The target was a DUF1508 domain-containing protein from Streptomycetaceae.

Target sequence: MGDVLVGRGRCSAAQVGDGLYGWRLKALNGRVVGVSVPCYRTEEAALTACQALCLEGAVAIAEHARIAHVHQGVGWVWTVSLTAGRPLARSPRAYERYGTCRKSLGSFVALLEEVAA

Starting minibinder: GPPSYYFKVEFSSADDILDFVEDLKEDEPDKPEEIAELKRLAKQYKKTGDEEIMRQIDALTKRILFGQ

Modelled complex:
């Protein structure tokens, strides 16, 4: 596990299973604003994927963001894809209300715009 | 001004749409007539399961959120 923190919101990796890693994108106050959908075989692969998303942010935001209510009583979630419906990022949690989920997506978008500057 | 990004809202049931309508009243306070129509369509979809009504719901949602 490793966190990379450099004055702005940054990617970090965490183990999510036996030999499987995911990334988190954090705001400066440490709040997680988005997490990976795929699993990665190494911490470095997760960090690379997160950094690539940050570089591609405007494309992902403009093309393939979705907000959906997950059946089984989980709640509202968002996902972002870079291409053809394969999500790369999702909300860090499910939300009871659509409006809260919408604001969570807004925070993710704002962080990507901030990092790209 | 124009939205800084677009997203699609996906519904899995009529109750999801009714919940969305209630939240939309807070997020789009300037569009009460469109939101009321969306609520009417959601209730109609709940009664019928008619997928043409779902297409109308999707179109109206895009118009409310993005002016399309």
């Amino acid at each position: 596990m490793g966190d990379v923190l450099v004055g702005r919101g940054r990617c970090s990796a965490a183990q999510v299973g036996d030999g499987l890693y995911g990334w988190r994108l954090k705001a400066l106050n440490g709040r997680v604003v988005g997490v990976s959908v795929p699993c990665y075989r190494t911490e470095e692969a997760a960090l690379t994927a997160c950094q690539a998303l940050c570089l591609e942010g405007a494309v992902a935001i403009a093309e393939h963001a979705r907000i959906a209510h997950v059946h089984q009583g989980v709640g509202w979630v968002w996902t972002v894809s870079l291409t053809a419906g394969r999500p790369l990022a999702r909300s860090p949690r499910a939300y009871e209300r659509y409006g809260t989920c919408r604001k969570s997506l807004g925070s993710f978008v704002a962080l990507l715009e901030e990092v790209a500057a | 001004g124009p939205p800084s990004y677009y997203f699609k809202v996906e519904f899995s049931s009529a109750d999801d749409i009714l919940d969305f309508v209630e939240d939309l009243k807070e997020d789009e306070p300037d569009k009460p007539e469109e939101i009321a129509e969306l609520k009417r369509l959601a209730k109609q979809y709940k009664k019928t399961g008619d997928e043409e009504i779902m297409r109308q719901i999707d179109a109206l949602t895009k118009r409310i959120l993005f002016g399309q």

All structures and binding effects described here were predicted by computation rather than measured at the bench.

The first mutant, Y5K+K8R, was predicted to be severely damaging, and no reliable complex emerged. In the starting binder, loop residue Y5 lay against the target's hydrophobic I61, L105 and V109, while K8, in the first strand, made backbone hydrogen bonds with target A65 and I67. Arginine could in principle keep those bonds, so a charged lysine on the greasy patch was the likelier problem.

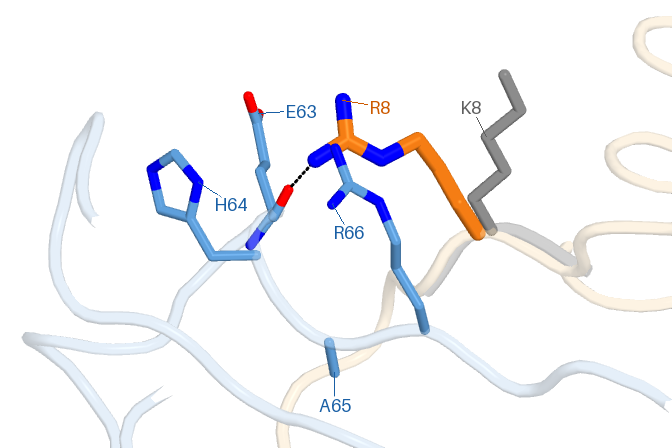
K8R beside target E63, H64, A65 and R66, with the old side chain gray, the new one orange and target residues blue. These views use one predicted model apiece and draw its polar contacts as dashes; the description keeps to bonds found in a majority of the models.

With Y5F+F7H, computed binding went up, and this mutant replaced the starting design as the incumbent. Without the hydroxyl, F5 kept target I61 and V109 and exchanged L105 for A62 and A65, an apolar setting suited to phenylalanine. In the same loop, H7 retained the contacts of F7 with target A65, I67, R102 and L105, and added packing and a hydrogen bond to Y98. Elsewhere, binder D27 gained bonds to target R97 and G99, and binder L65 reached target Y98. Either mutation, or both, could have supplied the benefit.

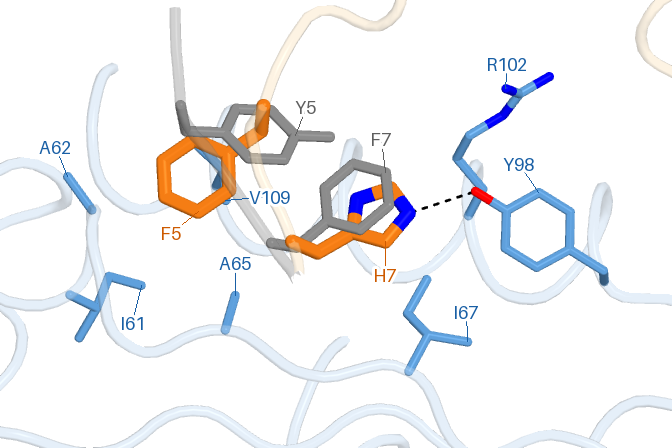
Y5F+F7H among target I61, A62, A65, I67, Y98, R102 and V109.

E26D+L65F was expected to hurt badly. Binder E26, in the first helix, had formed a salt bridge with target R97, and L65, in the third, had rested on target Y98. The mutant could not be placed with confidence, so any explanation was tentative, but a bulkier ring at 65 may have fitted poorly.

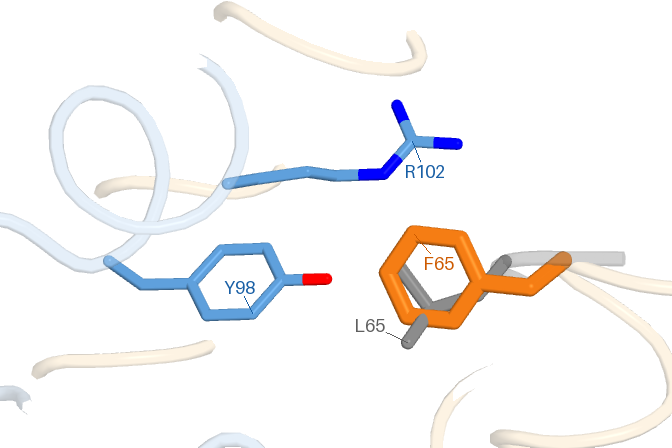
L65F near target Y98 and R102.

Computed binding fell sharply for S12P+E26V. The binder's loop residue S12 had hydrogen-bonded to the backbone of target H69. The mutant sat differently on the target, with P12 against W76 and Y98, while V26 made no lasting contact. Proline has no hydrogen-bond donor and restricts the backbone, which plausibly unsettled this loop.

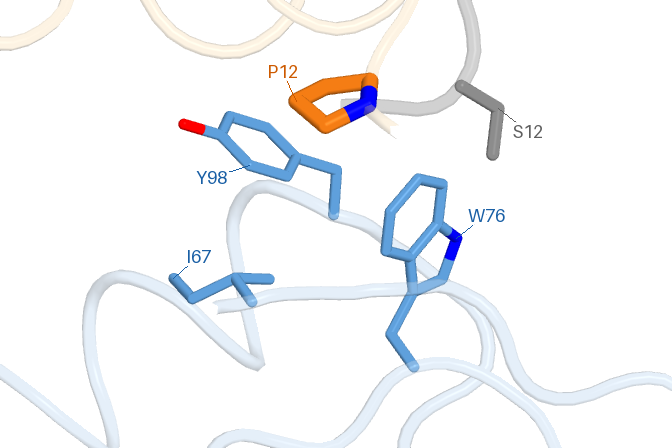
S12P with target I67, W76 and Y98, the old binder superimposed on the new pose.

L24F+D27F, both in the first helix, was predicted to be very damaging. Binder L24 had touched target Y98, whereas F24 found no steady partner. F27 lay against target Y98 and G99, giving up the aspartate's salt bridge to R97 and its hydrogen bond to the G99 backbone. Binder E10 also lost its backbone pairing with target H69, suggesting that the two rings disturbed the interface well beyond their own helix.

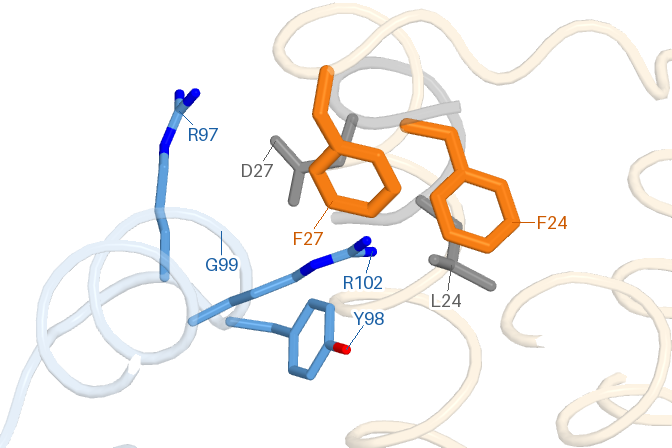
L24F+D27F beside target R97, Y98, G99 and R102.

P3S+D16V was predicted to be advantageous and became the incumbent. Binder position 3 had no consistent target contact before or after. In the first helix, D16 had hydrogen-bonded to target H69; valine gave up that bond but packed against both H69 and W76. Binder S12 moved its hydrogen bond from the backbone of H69 to the side chain, and binder F20 left W76. A nonpolar group against two aromatic rings seemed the likelier source of the gain, although D16V was never tested alone.

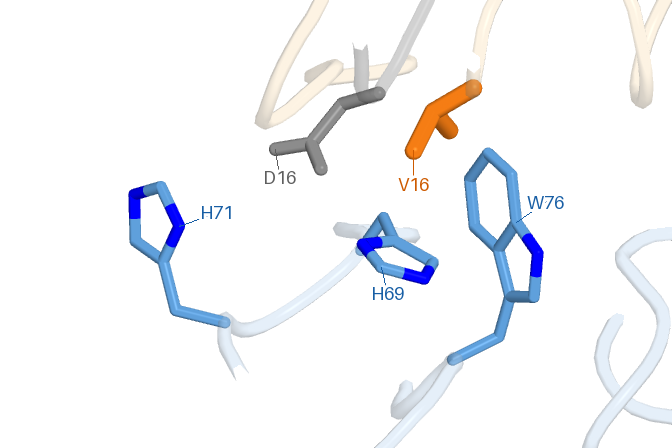
D16V with target H69, H71 and W76.

For E10W+S12Y, computed binding went down steeply. W10 preserved the binder strand's backbone bonds to target I67 and H69 and its packing on A68, but no longer engaged R66, the glutamate's salt-bridge partner. Y12 still touched target H71 but lost the serine's hydrogen bond and packing with H69. Losing both polar links may have been the cause, though their shares could not be separated.

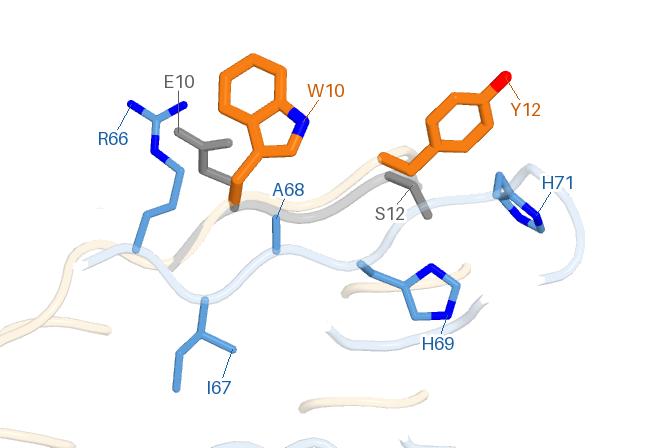
E10W+S12Y along target R66, I67, A68, H69 and H71.

Y6P+D19R was predicted to be tolerated, without displacing the incumbent. The binder's loop residue Y6 had only grazed target A62, E63 and A65, and proline still brushed the two alanines. Position 19, in the first helix, held no stable contact with either charge, so there was apparently little to lose.

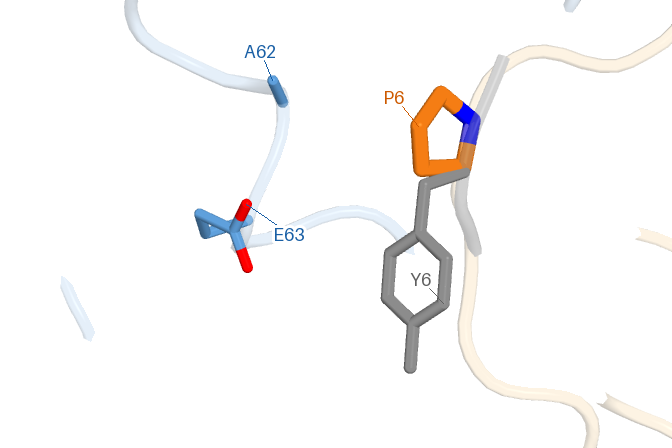
Y6P near target A62 and E63.

P2N+D19R left computed binding essentially unchanged and was not kept. Neither binder position engaged the target steadily, with either the old or the new side chain.

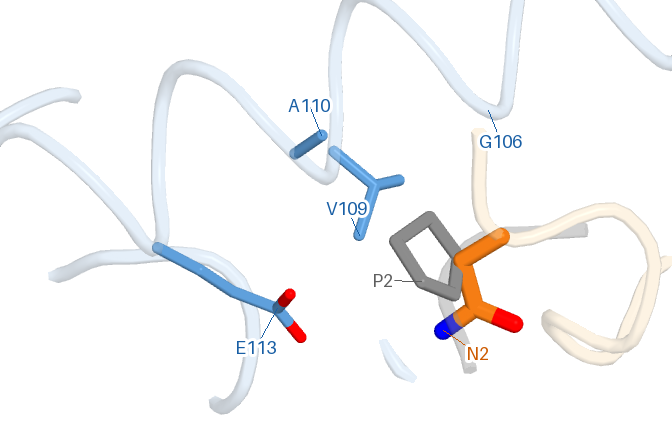
P2N with target G106, V109, A110 and E113.

The mutant S12T+D23S was expected to hurt. T12 only skimmed target H69, losing the serine's hydrogen bond and its contact with H71. In the first helix, D23 had made a salt bridge to target R97 and a hydrogen bond to the Y98 backbone; S23 instead leaned on Y98 and bonded to the G99 backbone. The binder's strand also loosened, as V9 left target W76 and E10 lost its backbone bond to H69. Both mutations removed polar anchors, and either might have been responsible.

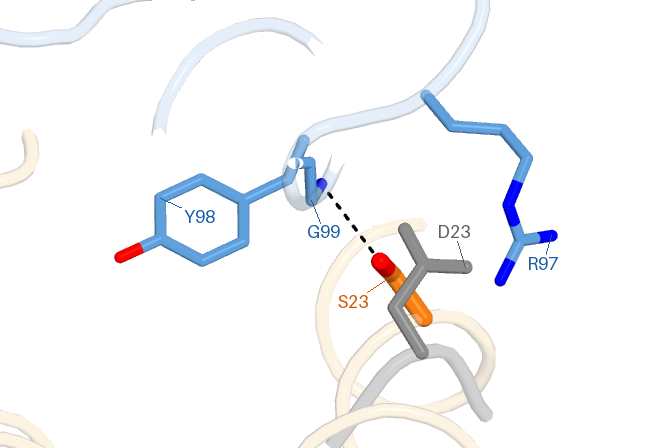
D23S beside target R97, Y98 and G99.

Computed binding held level with E10Y+E26M, so the incumbent stayed. Y10 kept the strand pairing and replaced the salt bridge to target R66 with a hydrogen bond and packing, which tryptophan had not managed. M26 made only glancing contact with target R97. Neither salt bridge therefore looked essential, at least with tyrosine still holding R66.

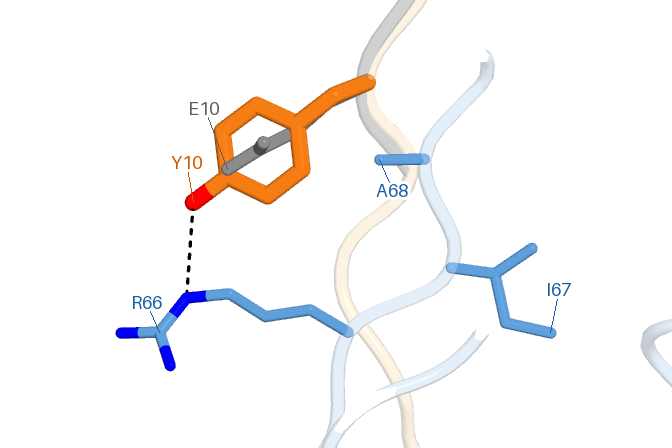
E10Y against target R66, I67 and A68.

E26W+E28W was expected to make little difference and was not carried forward. W26 let go of target R97, while in the following binder loop W28 traded a salt bridge with target R102 for packing against it. An indole can lie favorably along an arginine, which may have compensated. The tolerance at 26 also suggested, in hindsight, that L65F and S12P had been the more harmful halves of their pairs.

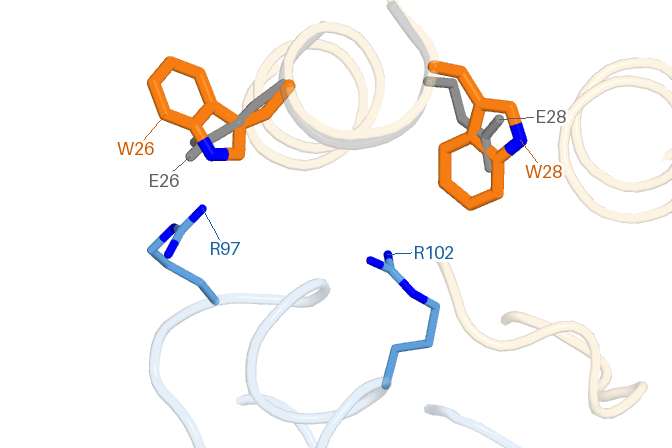
E26W+E28W near target R97 and R102.

V9G+L65R was predicted to be highly damaging, leaving no trustworthy model of the complex. Binder V9 had packed from the strand onto target W76 and Y98, whereas L65 by now only brushed target Y98 and R102. Glycine would remove that packing and make the strand more flexible, and arginine might have been repelled by R102 or upset the binder's own fold.

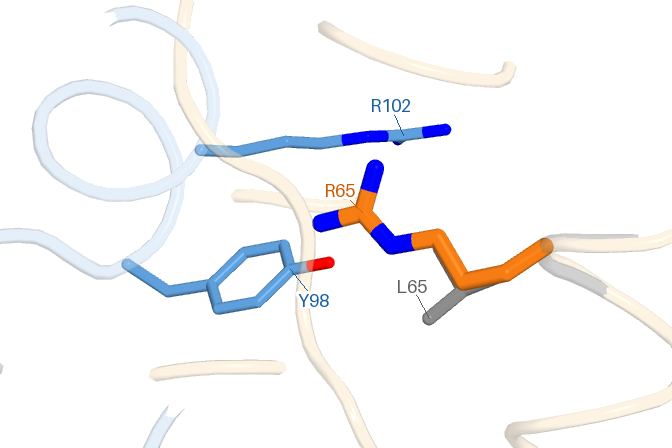
L65R with target Y98 and R102, the mutant superimposed on the earlier design's pose.

With F5L+F20Y, computed binding dropped a long way. L5 kept target A62 and V109 and picked up L105, but lost I61 and A65. In the first helix, Y20 lay on target Y98 as F20 had, and elsewhere binder S12 lost its packing on target H69. Leucine may have filled the hydrophobic patch less well than a ring, although a cost from the new hydroxyl at 20 could not be excluded.

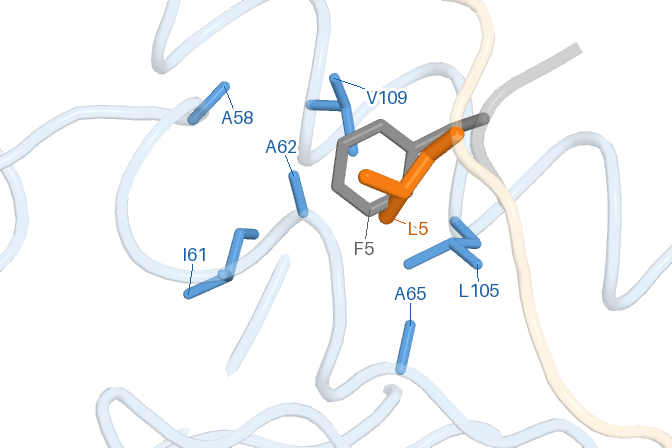
F5L among target A58, I61, A62, A65, L105 and V109.

G1S+P2N was predicted to be neutral, and the incumbent remained. Both residues sat at the binder's N-terminal tip, without persistent target contact in either version.

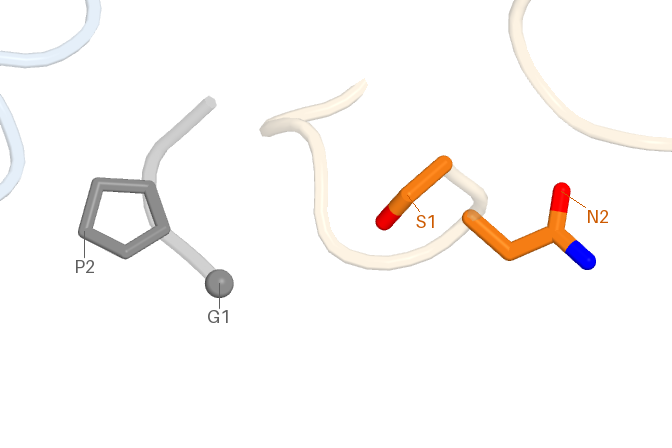
G1S+P2N, with the old binder superimposed on the new pose and no target residue near enough to draw.

K8M+V9M was expected to hurt severely. Yet M8 kept the backbone bonds to target A65 and I67 and the packing on R66, and M9 still met target W76 and Y98. Target R102 lost its contact with binder H7 and gained a hydrogen bond from binder S4. These modest shifts did not explain so large an effect.

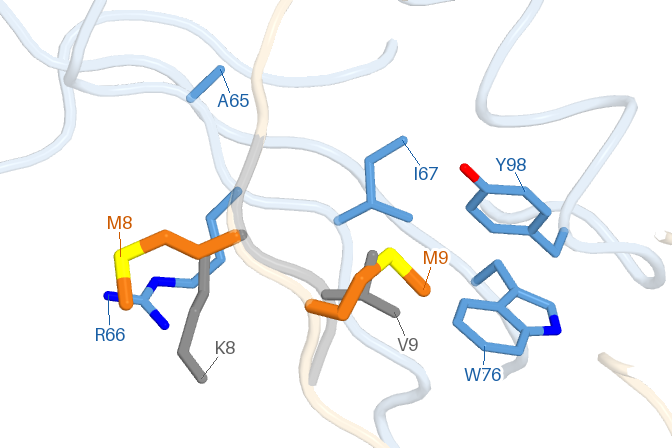
K8M+V9M with target A65, R66, I67, W76 and Y98.

The best design overall carried P3S+Y5F+F7H+D16V. Its interface was confidently modelled, and its computed binding stood far above that of the start.

Final sequence: GPSSFYHKVEFSSADVILDFVEDLKEDEPDKPEEIAELKRLAKQYKKTGDEEIMRQIDALTKRILFGQ

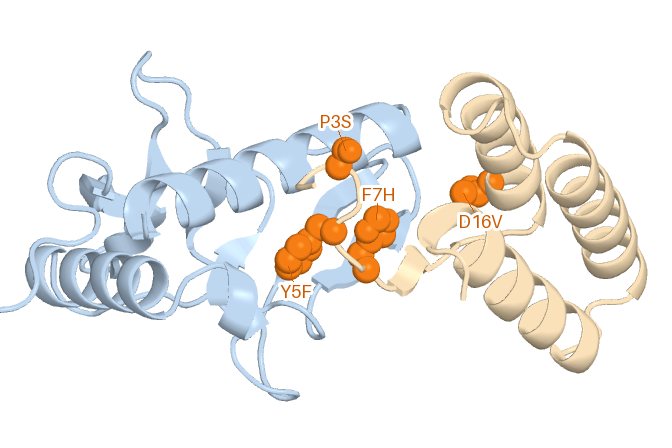
The final complex, with the target pale blue, the binder pale orange and the side chains that differ from the start as orange spheres.

The predictions favored a binder whose strand paired, through the backbone at positions 8 and 10, with target A65, I67 and H69. Around that strand they preferred phenylalanine at 5 for the target's I61 and V109 patch, histidine at 7 to bond with target Y98, and compact valines at 9 and 16 against target W76, with F20 on target Y98. The favored polar anchors were a small serine at 12 for target H69 and aspartate at 23 for target R97, while either glutamate or tyrosine at 10 served target R66. Binder positions 1, 2, 6, 19, 26 and 28 accepted substitutions. Because mutations came in pairs, individual blame remained an inference, but the predictions argued against a charged or non-aromatic residue at 5, glycine or a longer chain at 9, replacing S12, aromatic bulk at 24 and 27, and a larger or charged residue at 65.